# Substitutions in a minibinder against ribosomal protein bL25

The target is an L25 domain-containing protein from Actinomycetes, the large ribosomal subunit protein bL25, possibly represented here by a single domain. Its site spans several strands and nearby loops and helices, mixing nonpolar and charged side chains.

Target sequence: MATHKLEAAARTGFGKGAARKLRRAERVPAVIYGPGIEPVHISLPGQETFLLLREPGVTFEISIDGADAVVVAPKQVQRDPITGFLEHVDLMPVKGE

Starting binder, 88 residues: PYIERIVEYDGDTYTYVIYVAFADRRPNGDYTVLARIRVYENGGRPDYYFYEFHIDRRGNVRLIAADDDDDALDVEEIARDVLRLVRQ

All structures and binding outcomes here are computed predictions, not measurements. Each variant is built on and compared with the reference, the best design so far. Residues belong to the binder unless introduced by "target".

## R to Y at position 36, E to M at 52, A to I at 65, D to G at 67

R36 hydrogen-bonds to target Q76, touches target Q78 and forms a salt bridge with target D90. E52 meets target P39 and H41, A65 target H41, and D67 target R11. The variant is predicted to impair binding severely. No reliable pose emerges, possibly because two salt bridges disappear together.

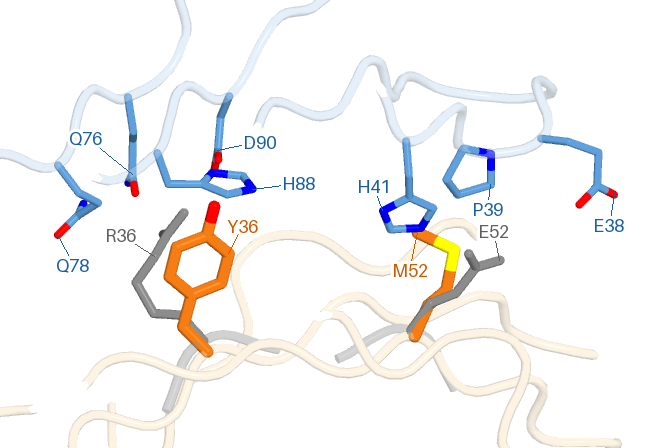
R to Y at 36 and E to M at 52 are overlaid on the reference pose (old gray, new orange), near target H41 and D90 (blue). Each close-up shows one of several predicted models, with close polar atoms joined by dashes; the text counts only contacts that most of the models share.

## L to P at position 34, R to Y at 36, E to F at 52

L34 rests against target Y33 and P39, while R36 and E52 supply polar contacts. This set is predicted to be very harmful. Its placement is uncertain, but proline lacks a backbone NH and may disrupt strand 3.

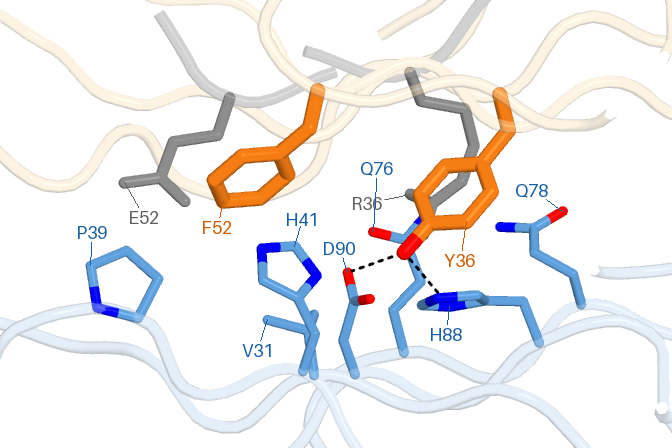
R to Y at 36 and E to F at 52 appear with target H41 and D90.

## A to V at position 21, Y to R at 48

A21 grazes target Y33 and D90, and Y48 lies against target E87. The pair is predicted to improve binding and is carried forward. V21 also brushes target Q76, R48 skims target Q78, R79 and P81, and D68 gains a salt bridge to target R20. Either substitution could be responsible.

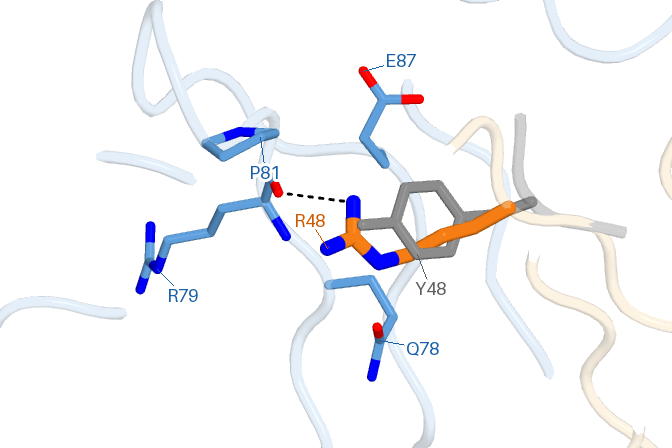
Y to R at 48 appears with target Q78, R79, P81 and E87.

## R to Q at position 36, R to V at 48, E to R at 52, D to N at 67

R36 and D67 pair with target D90 and R11, E52 bonds to target H41, and R48 makes only light contact. The combination is predicted to impair binding greatly. It has no dependable pose, perhaps because neutral amides cannot replace the salt bridges.

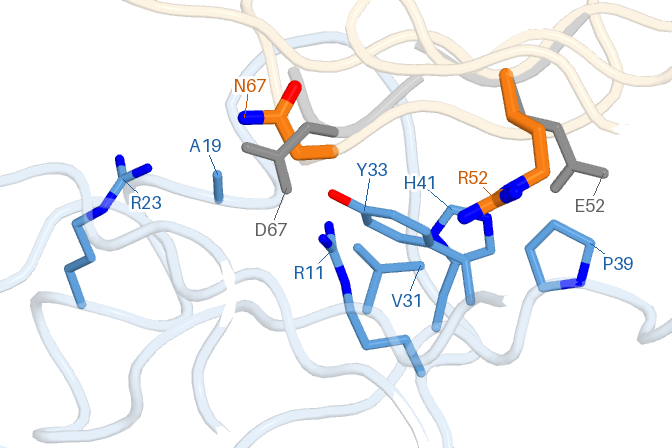
D to N at 67 and E to R at 52 are overlaid on the reference pose near target R11 and H41.

## F to L at position 22, R to Y at 48, F to H at 50, A to K at 66

F22 covers target Y33, G34 and P35, and F50 covers target V31 and H88. R48 is peripheral, and A66 shares a backbone hydrogen bond with target G15. These substitutions are predicted to be highly harmful. Contacts cannot be assigned, though losing both phenyl rings plausibly weakens nonpolar packing.

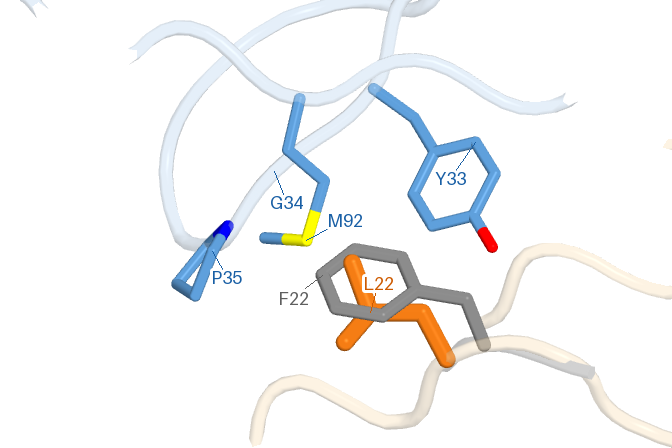
F to L at 22 is shown beside target Y33, G34 and P35.

## E to N at position 52

E52, on strand 4, touches target P39 and hydrogen-bonds to target H41, close to the like-charged target E38. Asparagine is predicted to impair binding. It keeps the hydrogen bond but loses the proline contact, and the D68 salt bridge also goes. Glutamate's reach may matter more than relief from repulsion.

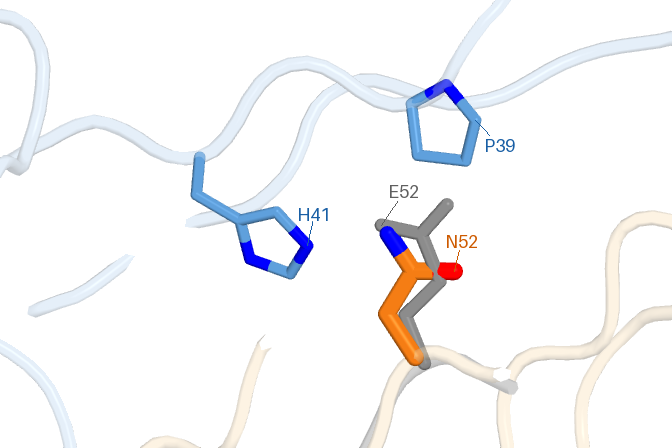
E to N at 52 is shown with target P39 and H41.

## A to L at position 23, D to W at 47

A23 has no lasting target contact, and D47 only grazes target R20. The pair is predicted to be harmful. Neither replacement adds a contact, while R45, D68 and D69 lose contacts with target I82, G17 and G15, suggesting an indirect effect.

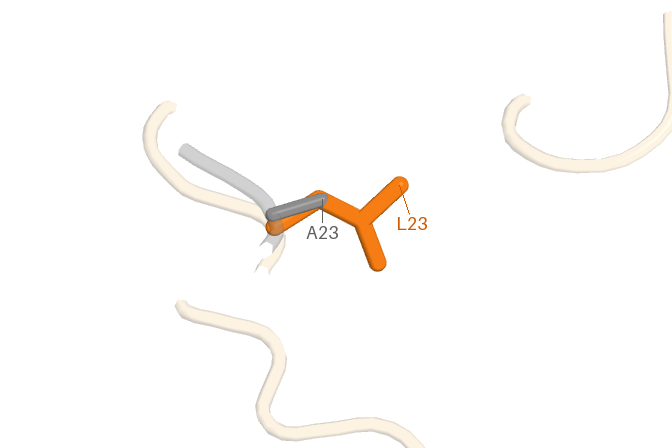
A to L at 23 has no target residue close enough to draw.

## L to G at position 34, Y to Q at 49, F to H at 50, D to Q at 69

L34 and F50 provide nonpolar contacts, Y49 brushes target R20, and D69 meets target G15 and K16. The variant is predicted to impair binding sharply. Its pose is unresolved; glycine may both leave a gap and loosen the strand.

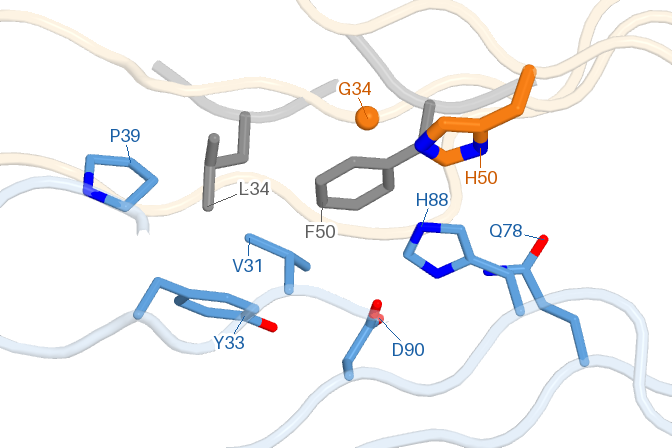
F to H at 50 and L to G at 34 appear with target V31, Y33 and H88.

## R to E at position 38, I to K at 64, D to Y at 67

R38 and I64 lack stable partners, while D67 engages target R11 and A19. The set is predicted to impair binding. K64 pairs with target E38, and Y67 contacts target R11 and H41. These gains may not offset the lost salt bridges at 67 and 68, or A65's lost contacts with target F14 and H41.

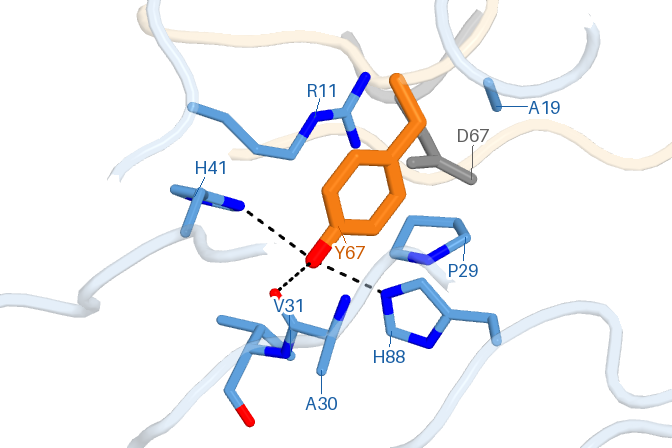
D to Y at 67 is drawn with target R11, A19 and H41.

## F to D at position 22, L to K at 34, R to K at 36, R to G at 45

F22 and L34 share target Y33, R36 pairs with target D90, and loop residue R45 meets target D80 and I82. The variant is predicted to be severely harmful. It cannot be placed reliably, plausibly because charges are costly to bury against a nonpolar patch.

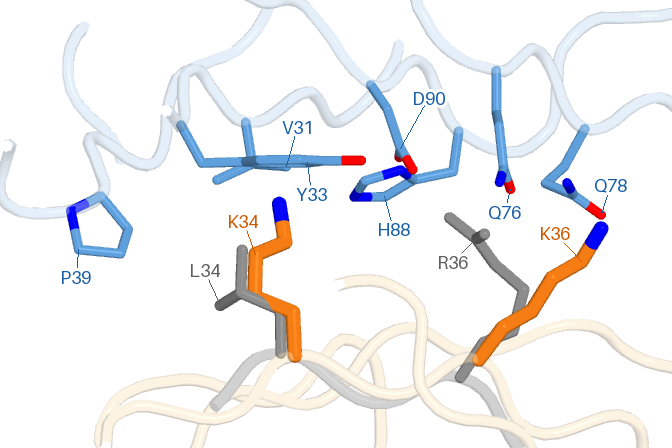
R to K at 36 and L to K at 34 are overlaid on the reference pose near target Y33 and D90.

## E to Y at position 52, D to Q at 69, D to W at 71

E52 contacts target P39 and H41, while loop residues D69 and D71 meet target K16, the latter through a salt bridge. This trio is predicted to impair binding greatly. Without a trustworthy pose, added bulk and lost negative charge are both possible causes.

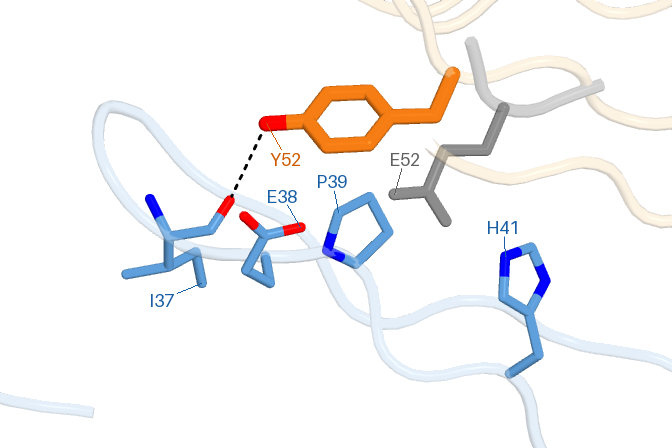
E to Y at 52 appears beside target E38, P39 and H41.

## F to Y at position 50, E to Y at 52

These strand 4 neighbours span target V31, H88, P39 and H41. Two tyrosines are predicted to be very harmful. No clear pose results; a buried hydroxyl at 50 or crowding at 52 could explain it.

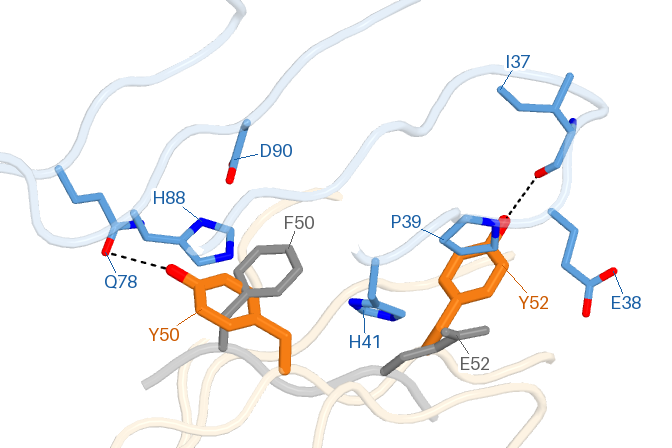
F to Y at 50 and E to Y at 52 appear with target P39, H41 and H88.

## D to E at position 24, D to W at 47, R to Y at 48, R to E at 84

D24 touches target P35 and bonds to the backbone of target G36. D47 and R48 make glancing contacts, and helix residue R84 no steady ones. The set is predicted to be helpful and becomes the reference. E24 keeps both contacts, W47 grazes target E87, Y48 rests on target Q78, and E84 stays unengaged. Added packing, including R45 against target P81, may outweigh the salt bridges lost by D67 and D68.

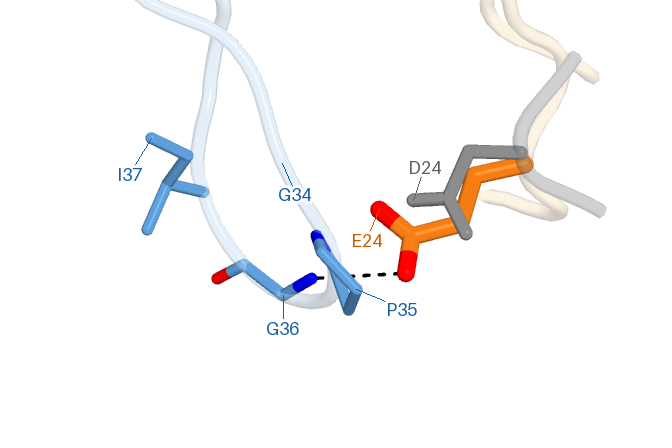
D to E at 24 is shown with target P35 and G36.

## D to H at position 67

D67, on strand 5, now makes only backbone hydrogen bonds, with target R11 and A19. Histidine is predicted to improve binding and is kept. It lies against target F14 and H41, which probably suit a ring. The pose also shifts: E41 pairs with target K16, and R45 leaves target P81 and I82 for target R23.

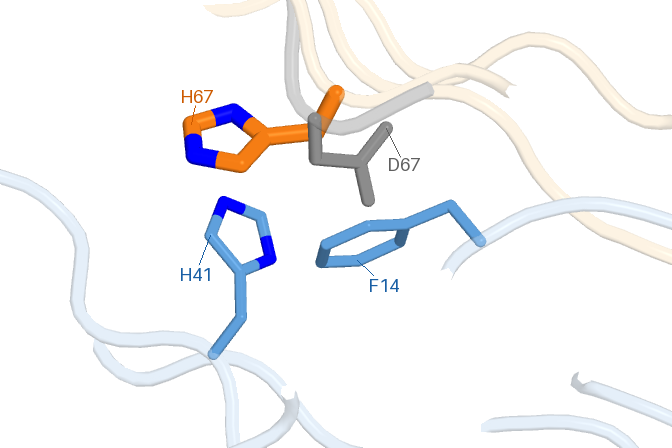
D to H at 67 appears near target F14 and H41, with the old binder overlaid on the new pose.

## I to K at position 64

I64 has no persistent target contact. Lysine is predicted to be harmless, leaving binding about the same, and is not adopted. It only brushes target E38, probably too loosely for the opposite charges to help.

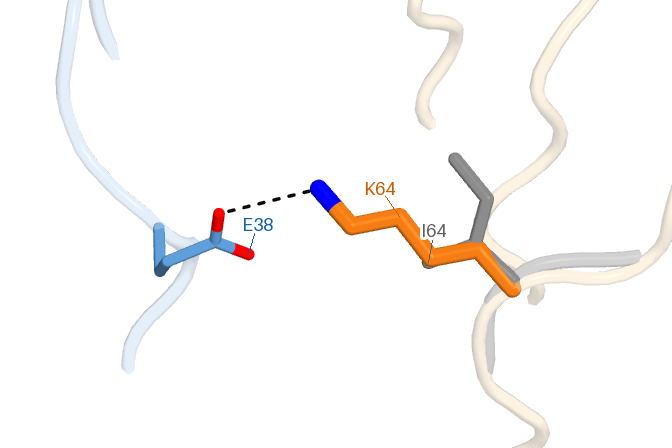
I to K at 64 is drawn with target E38.

## Y to F at position 16, E to S at 52, D to A at 68

Y16 lacks a stable target partner, E52 rests on target P39, and D68 grazes target F14. The variant is predicted to impair binding severely. Its pose is uncertain. The loss fits a need for length at 52, although that substitution is not isolated.

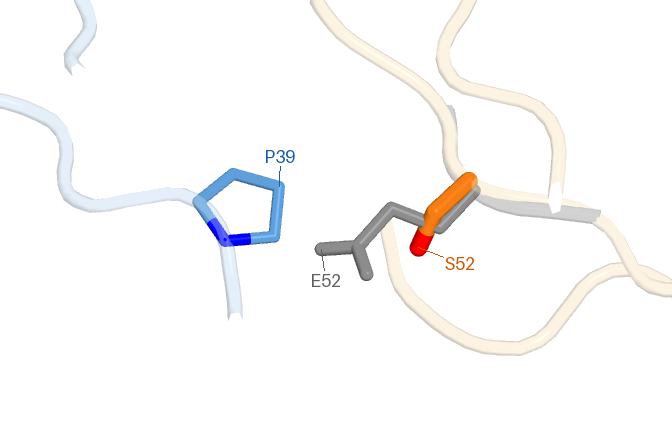
E to S at 52 is overlaid on the reference pose beside target P39.

## Y to E at position 49, G to D at 59, H to Y at 67

Y49 touches target G15, G59 has no steady contact, and H67 meets target F14 and H41. The trio is predicted to be helpful and is carried forward. Y67 keeps both partners, E49 and D59 have no stable ones, and E41 settles against target K16. The larger ring may fit better, but the contacts do not single out a cause.

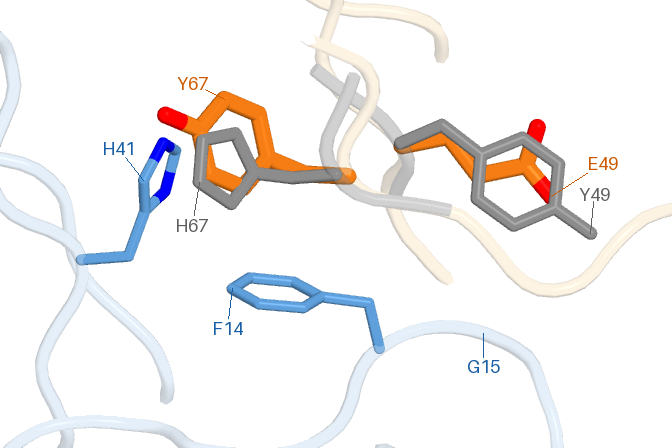
H to Y at 67 and Y to E at 49 appear with target F14, G15 and H41.

## L to Q at position 34, E to K at 41

L34 spans target Y33 and P39, and E41 pairs with target K16. The variant is predicted to impair binding. Q34 loses the tyrosine contact, K41 loses the salt bridge, and R38 trades target E87 for target Q78. Both poorer packing and charge reversal may contribute.

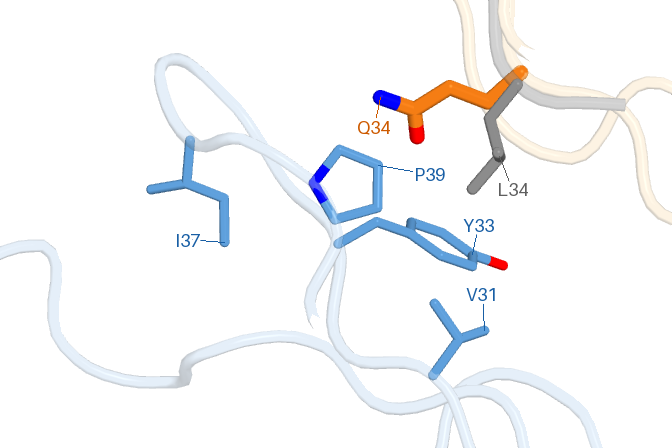
L to Q at 34 is shown with target Y33 and P39.

## F to Y at position 22, R to K at 45, F to I at 50

F22 covers target Y33, G34, P35 and M92, R45 touches target R23, and F50 meets target V31, H41 and H88. The set is predicted to be highly harmful. In a shifted pose, Y22 hydrogen-bonds to the backbone of target G34 and K45 pairs with target D80. However, Y22 loses target P35 and M92, and I50 retains only target H88, suggesting that the new polar contacts cannot replace this packing.

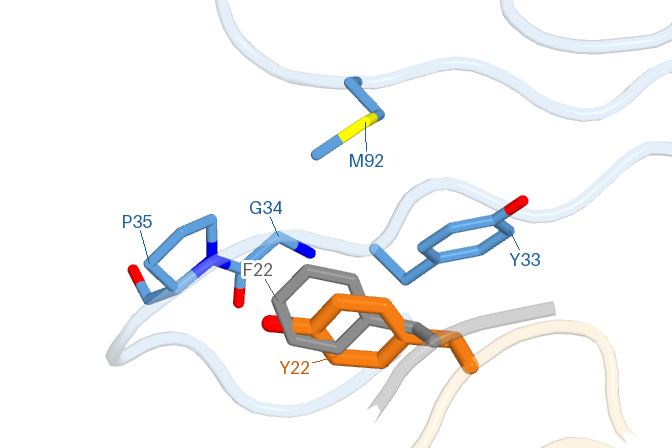
F to Y at 22 appears with target Y33, G34, P35 and M92.

## The overall best design and what the target favors

The best design carries V21, E24, W47, E49, D59, Y67 and E84, with position 48 restored to tyrosine. Together these substitutions are predicted to improve binding greatly over the start, with a confidently modelled interface.

Final sequence: PYIERIVEYDGDTYTYVIYVVFAERRPNGDYTVLARIRVYENGGRPWYEFYEFHIDRRDNVRLIAAYDDDDALDVEEIARDVLELVRQ

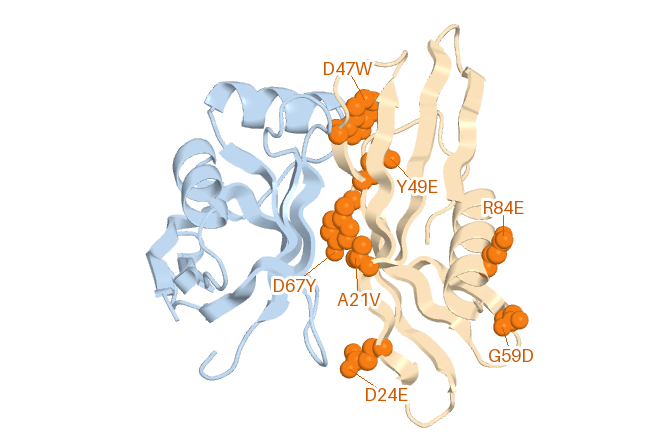
The final complex shows the target in pale blue, the binder in pale orange, and side chains that differ from the start as orange spheres.

The predictions favor a sheet with a nonpolar centre: F22 and L34 around target Y33, and F50 against target V31, H41 and H88. Aromatic rings extend it, with W47 at target G15 and K16, Y48 at target Q78, E87 and H88, and Y67 at target F14 and H41. Of those three, only a ring at 67 has support from a single substitution. Context matters, since W47, Y48 and Y67 also occur in poorer variants.

Around this centre, the predictions favor complementary charges, with R36 facing target D90, R38 facing target E87 and E41 facing target K16. They also retain an acidic residue at 24 for the backbone of target G36, and glutamate at 52 against target P39.

They argue against shrinking or adding polarity to positions 22, 34 and 50, and against replacing R36, although that evidence comes from combined substitutions. They also favor leaving E52 alone despite the nearby like charge: every variant that replaces it is predicted to impair binding.